Scientist: The target is an Hpt domain-containing protein: MQDISPTVDFPYLEGFAAGDFVVIDAVLGLFCEQAQIWMALLETDGDQWIDAVHTIKGAARGIGAFPLGEACERAEAVGPAGIGAVRRALDAALLEVEAYRQGLAVRQA

The starting nanobody, numbered sequentially along its chain, is: QVQLQESGGGLVQPGGSLRLSCAASGTVFKFSDMGWYRQAPGKERELVASIDVYGSTKYAESVEGRFTISRDNVKNTLYLQMNSLKPEDTAMYYCRDDFTSSWGQGTQVTVSS

A model of the two together, with the target as the first chain:
Amino acid sequence: MQDISPTVDFPYLEGFAAGDFVVIDAVLGLFCEQAQIWMALLETDGDQWIDAVHTIKGAARGIGAFPLGEACERAEAVGPAGIGAVRRALDAALLEVEAYRQGLAVRQA
Amino acid sequence: QVQLQESGGGLVQPGGSLRLSCAASGTVFKFSDMGWYRQAPGKERELVASIDVYGSTKYAESVEGRFTISRDNVKNTLYLQMNSLKPEDTAMYYCRDDFTSSWGQGTQVTVSS
């Protein structure tokens, strides 16, 4: 079955933010900043990935990155075996967020 | 970044009620899953209740049916209504923003005769 869920549902985010693109860019910028920290925590030994996954899940659902949120839920259920899927989904979401933000900057220039 | 300030704690008799508030400063509040945690003396911090960006809630078994978490995305405020309080609810209560892993300073709840 093909995945029909978008990596980031920007129409959802735009609706949730009531079309406020300043707010949208602010929250997406925060996501990009936090992702650097999250990636590092996902690669550490011990239990630091657990809180990171929980945090990523919350952020993903907030911006409409629903496949990333689902990967986080799975990792919470199955443990360390799910971390790889979280990393891949986070990378995919970051690429889409960065491209979207560049589109916003061009339009507002 | 997000800054969190809890209020509404205090001393209350068993069976009483309190309403905790957590004021968030920042533009991302409505995009964050939020939670209330508590830490009693000599115990580890534990999740009491959580609410996601859609308003869906979860509760610790020990408080289900007695506590209600809610959020006001216009005022950027998280609430915890605590009814039928028991001595074992005595703890420092903290709010947490799951987007940034930010914590408040906490508000003390004491339930005693």

Every structure and binding outcome here comes from computation, not experiment.

Suppose the first candidate has phenylalanine in place of the binder's Lys30. What happens to binding?

Colleague: Predicted binding falls sharply. Lys30, in CDR1, lies against the target's Phe16 and hydrogen-bonds to its backbone. A phenyl ring cannot donate that bond, which may be why no reliable pose emerges.

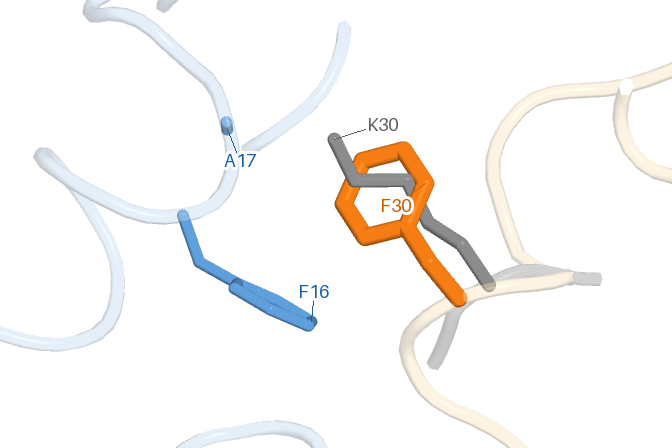
Phenylalanine in place of Lys30 near target Phe16 and Ala17, with the old side chain gray, the new one orange and target residues blue. These views use one predicted model apiece and draw its polar contacts as dashes; a bond that most other predictions lack is treated as absent in the text.

Scientist: Are aspartate in place of Tyr54 and asparagine in place of both Asp98 and Phe99 likely to hurt the interaction?

Colleague: Yes, the prediction is far worse, with no dependable pose. Originally, Tyr54 in CDR2 touches target Tyr12 and Arg61, while in CDR3 Asp98 hydrogen-bonds to target His54 and Phe99 contacts target Val27, Leu30, Phe31, Ala59 and Ile63. Asparagine seems ill suited to that greasy pocket, but the changes cannot be separated.

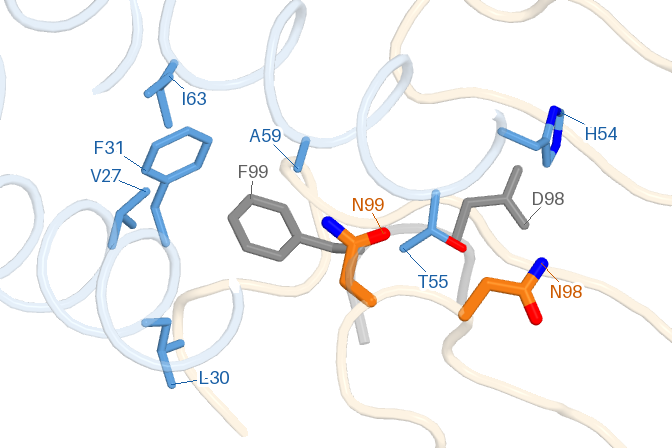
Asparagine in place of Phe99 and Asp98, with target Val27, Leu30, Phe31, His54, Thr55, Ala59 and Ile63.

Scientist: Say whether arginine in place of Lys30 raises binding.

Colleague: It doesn't; computed binding is about flat. Arginine keeps the backbone hydrogen bond to target Phe16 but loses the packing there, and binder Asp98 loses its bond to target His54. Given the phenylalanine result, a long hydrogen-bond donor seems to suit this position. Lysine stays.

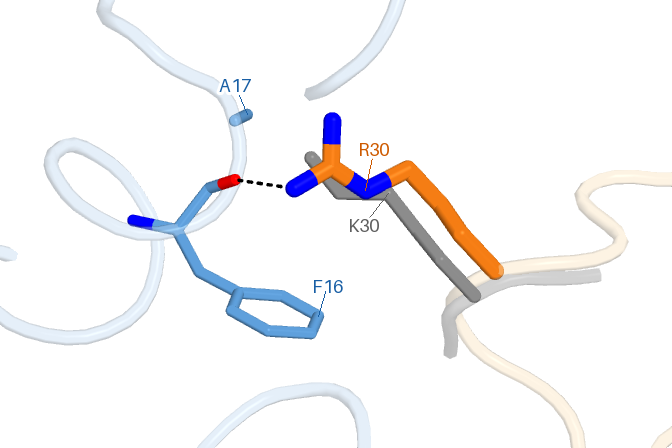
Arginine in place of Lys30, beside target Phe16 and Ala17.

Scientist: With tyrosine in place of Thr100, does the binder hold more tightly or more loosely than the running best?

Colleague: More loosely, by prediction. Either residue at this CDR3 position rests on target Leu30, but with tyrosine, binder Val28 loses its own contact with that leucine. The ring may crowd its neighbours without adding anything.

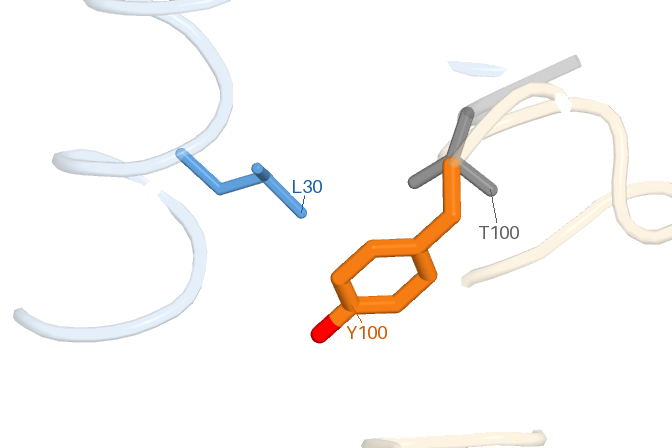
Tyrosine in place of Thr100, beside target Leu30.

Scientist: What affinity change is expected from isoleucine in place of Val28, phenylalanine in place of Tyr54 and proline in place of Phe99?

Colleague: A large predicted decrease, and the complex has no convincing pose. Val28, in CDR1, normally contacts target Val27 and Leu30. Its change and the removal of Tyr54's hydroxyl look mild, whereas proline takes away the pocket-filling ring and constrains CDR3. That makes proline a suspect, though it isn't isolated.

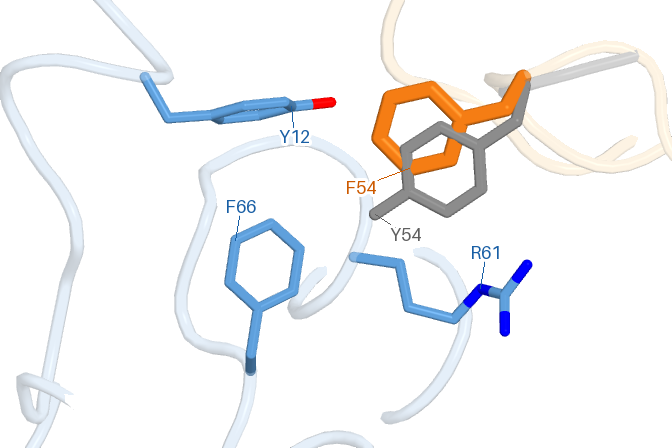
Phenylalanine in place of Tyr54, overlaid on the earlier pose with target Tyr12, Arg61 and Phe66.

Scientist: Rank lysine in place of Arg96 against the running best: which binds more strongly?

Colleague: Neither; they look equivalent in the predictions. Arg96, in CDR3, forms a salt bridge with target Asp51, while lysine makes no lasting target contact. That bridge appears dispensable, though arginine is retained.

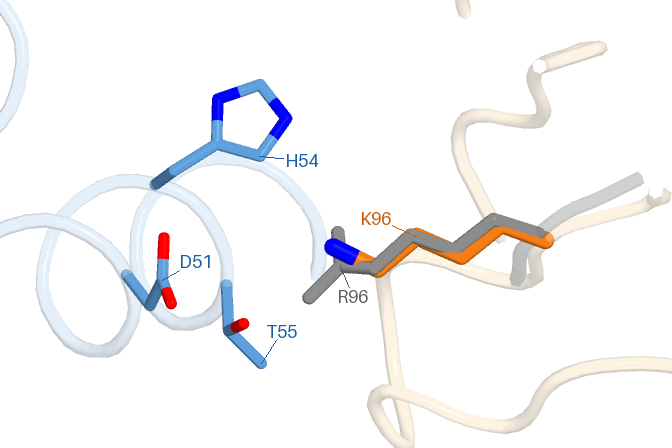
Lysine in place of Arg96, with target Asp51, His54 and Thr55.

Scientist: Suppose we combine phenylalanine in place of Tyr54, serine in place of Arg96 and asparagine in place of Thr100. What happens?

Colleague: Predicted binding drops steeply, leaving no trustworthy pose. The changes remove a hydroxyl near target Tyr12 and Arg61, remove the charge paired with target Asp51, and put an amide by target Leu30. Lysine tolerates losing the bridge, so that alone seems insufficient; the cause is unclear.

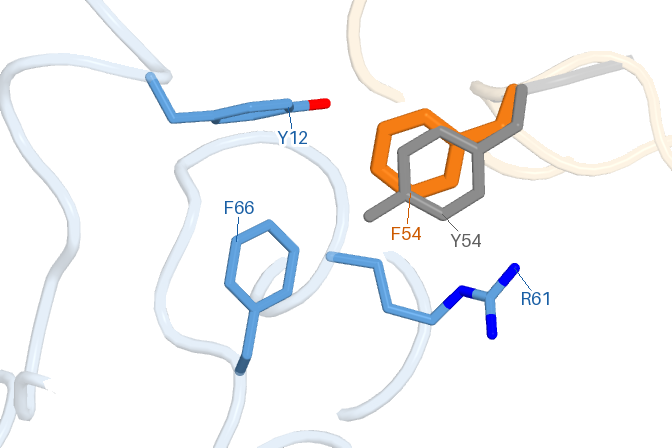
Phenylalanine in place of Tyr54, superimposed on the earlier pose beside target Tyr12, Arg61 and Phe66.

Scientist: Is alanine in place of Thr100 likely to hurt?

Colleague: No, it is predicted to help, and becomes the running best. Alanine only grazes target Leu30 and Gln34, but binder Phe99 gains packing on target Trp38 and a backbone hydrogen bond to Gln34, and binder Val28 reaches target Ala26. A smaller side chain may let the loop settle better. This apparently outweighs losing three binder contacts: Tyr54 with target Tyr12, Arg96 with target Asp51, and Asp98's bond to target His54.

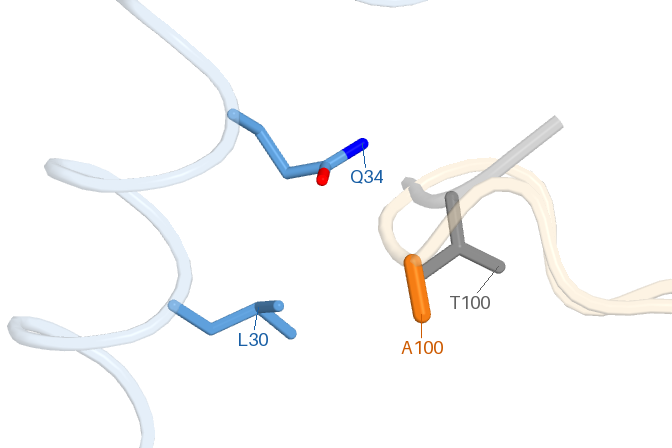
Alanine in place of Thr100, with target Leu30 and Gln34.

Scientist: Say whether aspartate in place of Thr27, tryptophan in place of Tyr54 and asparagine in place of Lys58 together raise binding.

Colleague: They do in the model, and all three carry forward. Tyr54 by now only brushes target Tyr12, Arg61 and Phe66; tryptophan hydrogen-bonds to the first and packs against the others, plausibly through its ring NH and broader face. In CDR1, Asp27 rests on target Val23, which threonine scarcely reaches. Binder position 58, in CDR2, makes no steady contact either way. No single change can be credited.

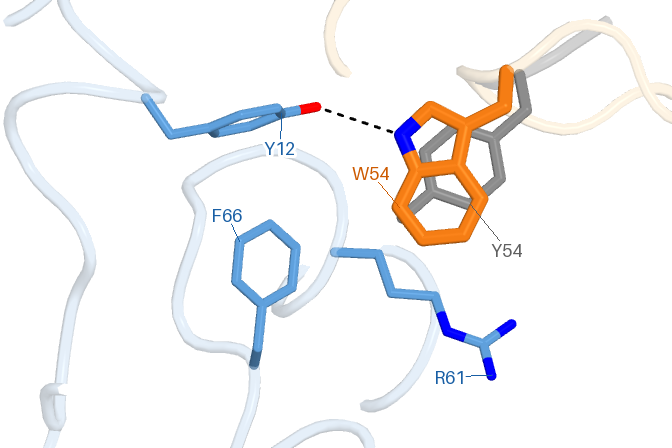
Tryptophan in place of Tyr54, with target Tyr12, Arg61 and Phe66.

Scientist: Does lysine in place of Ser101 bind more tightly or more loosely than the running best?

Colleague: Much more loosely, as modelled. Ser101, in CDR3, hydrogen-bonds to target Gln34, whereas lysine merely skims Gln34 and Thr55. Binder Phe99 loses its backbone bond and its contact with target Ile63, and binder Ala100 leaves target Leu30. The long, charged chain seems to unseat the loop.

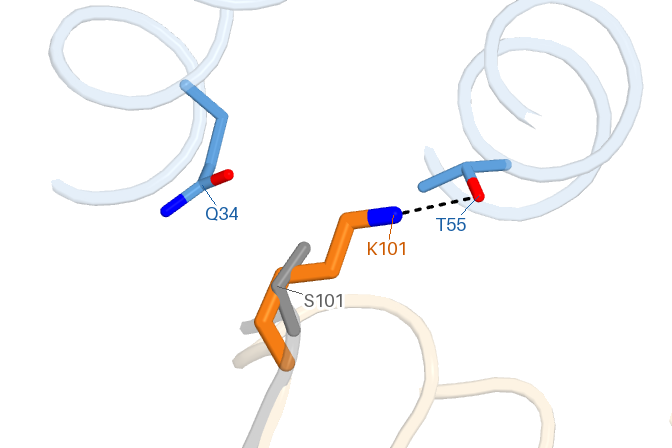
Lysine in place of Ser101, with target Gln34 and Thr55.

Scientist: What affinity change is expected with glutamate in place of Val28, methionine in place of Phe99 and leucine in place of Ala100?

Colleague: A large computed decrease. Glutamate gives up valine's packing on target Ala26 and Val27, methionine keeps only target Ala59 of the ring's partners, and leucine contacts target Gln34 instead of Leu30. Binder Asp27 and Ser101 lose their contacts too. Lost hydrophobic packing probably matters, but the blame can't be divided.

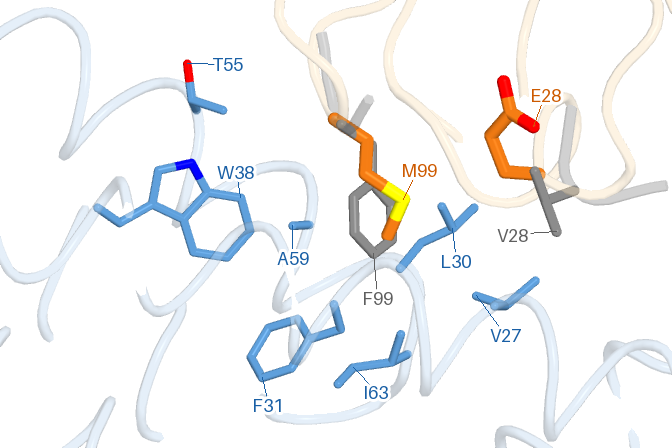
Methionine in place of Phe99 and glutamate in place of Val28, with target Val27, Leu30, Phe31, Trp38, Thr55, Ala59 and Ile63.

Scientist: Rank isoleucine in place of Asp27, tryptophan in place of Phe99 and arginine in place of Ser101, together, against the running best.

Colleague: The running best is predicted to be far stronger. Isoleucine trades target Val23 for Ala26 and Val27. Arginine trades the bond to target Gln34 for a salt bridge with Asp51 and packing on Thr55. Tryptophan stays in the pocket but misses target Leu30 and Trp38, and binder Val28, Phe31 and Val53 each lose a contact. The added bulk may shift the fit, with no one change singled out.

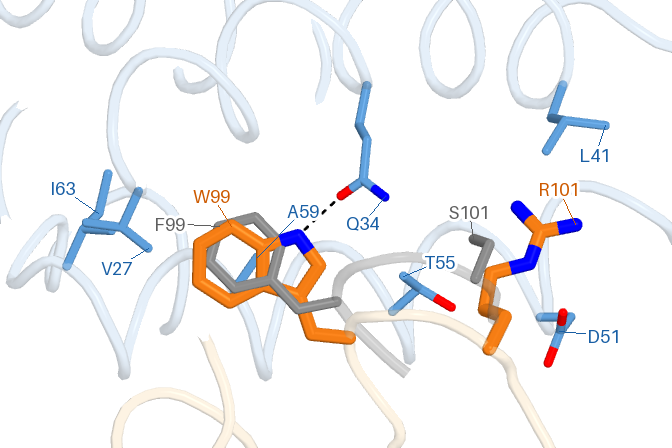
Tryptophan in place of Phe99 and arginine in place of Ser101, with target residues including Val27, Gln34, Asp51, Thr55 and Ile63.

Scientist: Suppose we put valine in place of Phe99. What happens to binding?

Colleague: It falls heavily in the prediction, and no credible pose remains. Phenylalanine spans target Val27, Leu30, Phe31, Trp38, Ala59 and Ile63. Valine is hydrophobic too, but probably too short to fill that space.

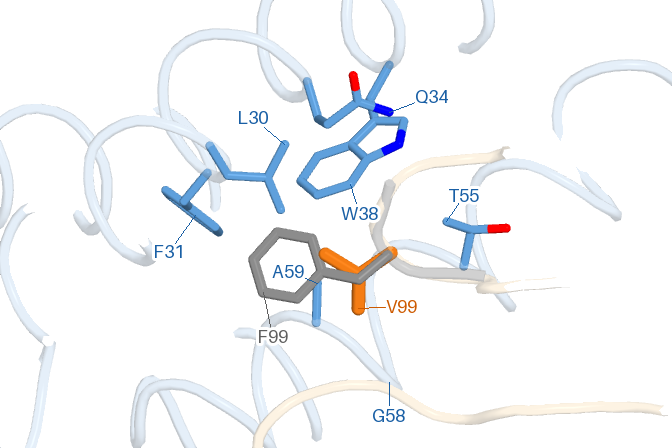
Valine in place of Phe99, overlaid on the earlier pose with target residues including Leu30, Phe31, Trp38 and Ala59.

Scientist: Is tyrosine in place of Ala100 likely to hurt?

Colleague: Yes, badly, by prediction. Both touch target Leu30, but with tyrosine, binder Asp27, Val28 and Val53 lose their contacts with target Val23, Ala26 and Gly62, respectively. Gains elsewhere, including the restored salt bridge to target Asp51, don't compensate. With alanine ahead of threonine and tyrosine behind both, space here seems tight.

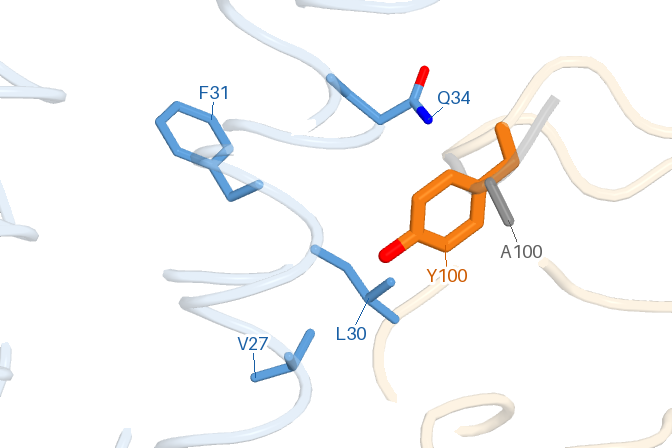
Tyrosine in place of Ala100, with target Val27, Leu30, Phe31 and Gln34.

Scientist: Say whether serine in place of Asp98 raises binding.

Colleague: It doesn't; it lowers predicted binding greatly. Aspartate is only lightly in touch with target His54 and Thr55. Serine contacts target Ala59 instead, and binder Ser101 loses its bond to target Gln34. Those shifts hardly explain such a drop; perhaps the carboxylate helps shape CDR3.

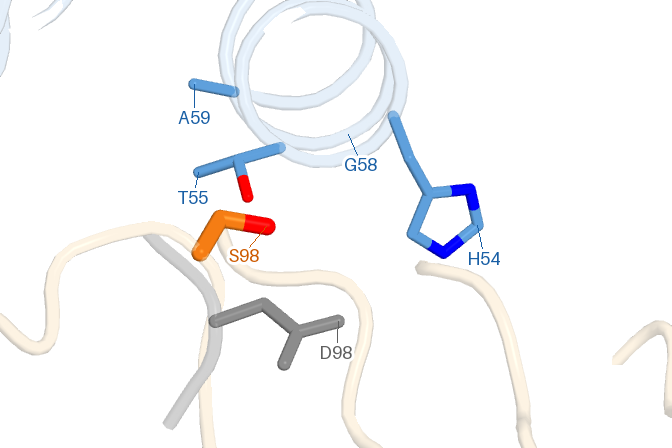
Serine in place of Asp98, with target His54, Thr55, Gly58 and Ala59.

Scientist: Does tyrosine in place of Phe99 bind more tightly or more loosely?

Colleague: Far more loosely, according to the model. Tyrosine keeps most of the ring's contacts and adds hydrogen bonds to the backbone of target Val27 and Phe31. However, it loses target Ile63, and binder Ala100 loses target Leu30. Burying a hydroxyl in this snug, nonpolar pocket may cost more than those bonds repay.

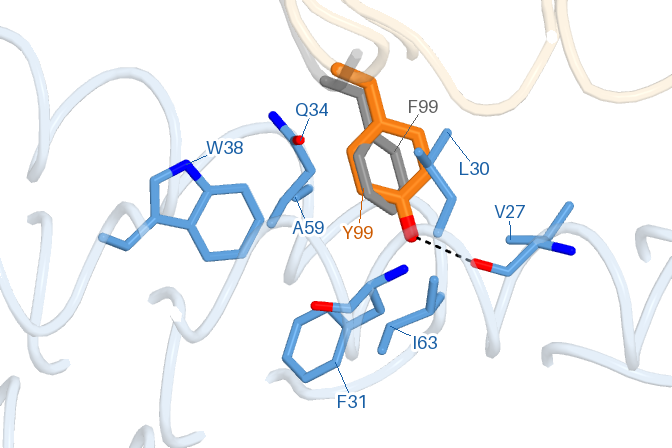
Tyrosine in place of Phe99, with target Val27, Leu30, Phe31, Gln34, Trp38, Ala59 and Ile63.

Scientist: What affinity change is expected for tyrosine in place of the binder's Phe31?

Colleague: A predicted decrease. This CDR1 ring sits against target Leu13, Phe16, Ala17, Val23 and Val27. Tyrosine keeps all but Ala17 and gains no hydrogen bond, so its hydroxyl seems a poor match for this hydrophobic patch.

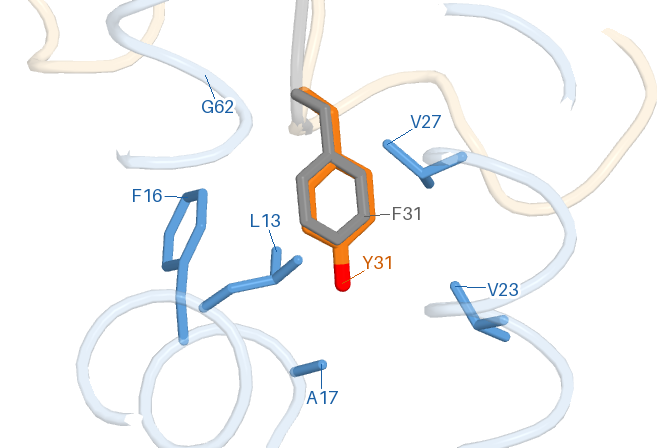
Tyrosine in place of binder Phe31, with target Leu13, Phe16, Ala17, Val23, Val27 and Gly62.

Scientist: Rank glutamate in place of Asp33 against the running best.

Colleague: The candidate is predicted to be stronger and is kept. Asp33, in CDR1, hardly reaches target Gly58, while glutamate packs against target His54 and hydrogen-bonds to it, presumably thanks to its extra methylene. Binder Asp98 also gains packing and a hydrogen bond with target Thr55, although binder Ser101 loses its bond to target Gln34.

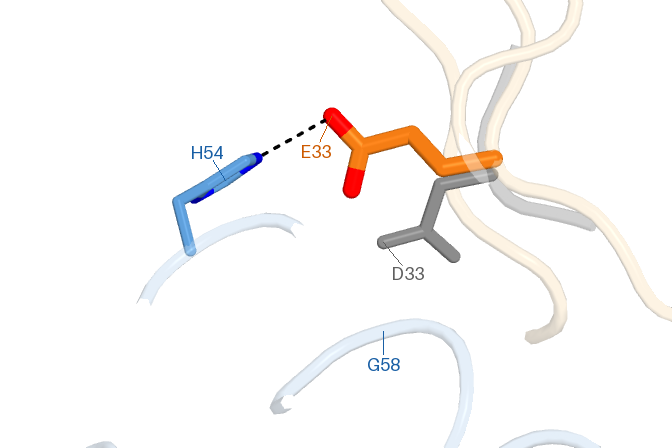
Glutamate in place of Asp33, with target His54 and Gly58.

Scientist: Which design is best overall?

Colleague: That last candidate, with a confidently modelled interface and far better predicted binding than the start. It carries Asp27, Glu33, Trp54, Asn58 and Ala100: QVQLQESGGGLVQPGGSLRLSCAASGDVFKFSEMGWYRQAPGKERELVASIDVWGSTNYAESVEGRFTISRDNVKNTLYLQMNSLKPEDTAMYYCRDDFASSWGQGTQVTVSS

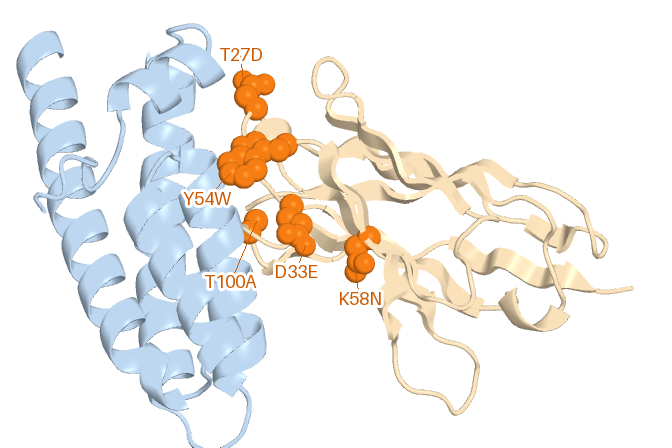
The final complex, with the target pale blue, the binder pale orange and side chains that differ from the start as orange spheres.

Scientist: What does this target want from a binder?

Colleague: The predictions favor two phenylalanines against its helices: binder Phe99 in the pocket lined by target Val27, Leu30, Phe31, Trp38, Ala59 and Ile63, and binder Phe31 on the patch around target Leu13, Phe16 and Val23. Binder Val28 adds hydrophobic packing nearby.

Around these, they favor lysine or arginine at binder position 30 for the target's Phe16 backbone, glutamate at 33 for target His54, aspartate at 98 by target Thr55, and small residues at 100 and 101. Tryptophan at binder position 54 appears to suit target Tyr12 and Arg61, though it is never tested alone.

They argue against adding a hydroxyl to either phenylalanine, shrinking Phe99, crowding positions 100 and 101, or giving up hydrophobic packing for a salt bridge to target Asp51.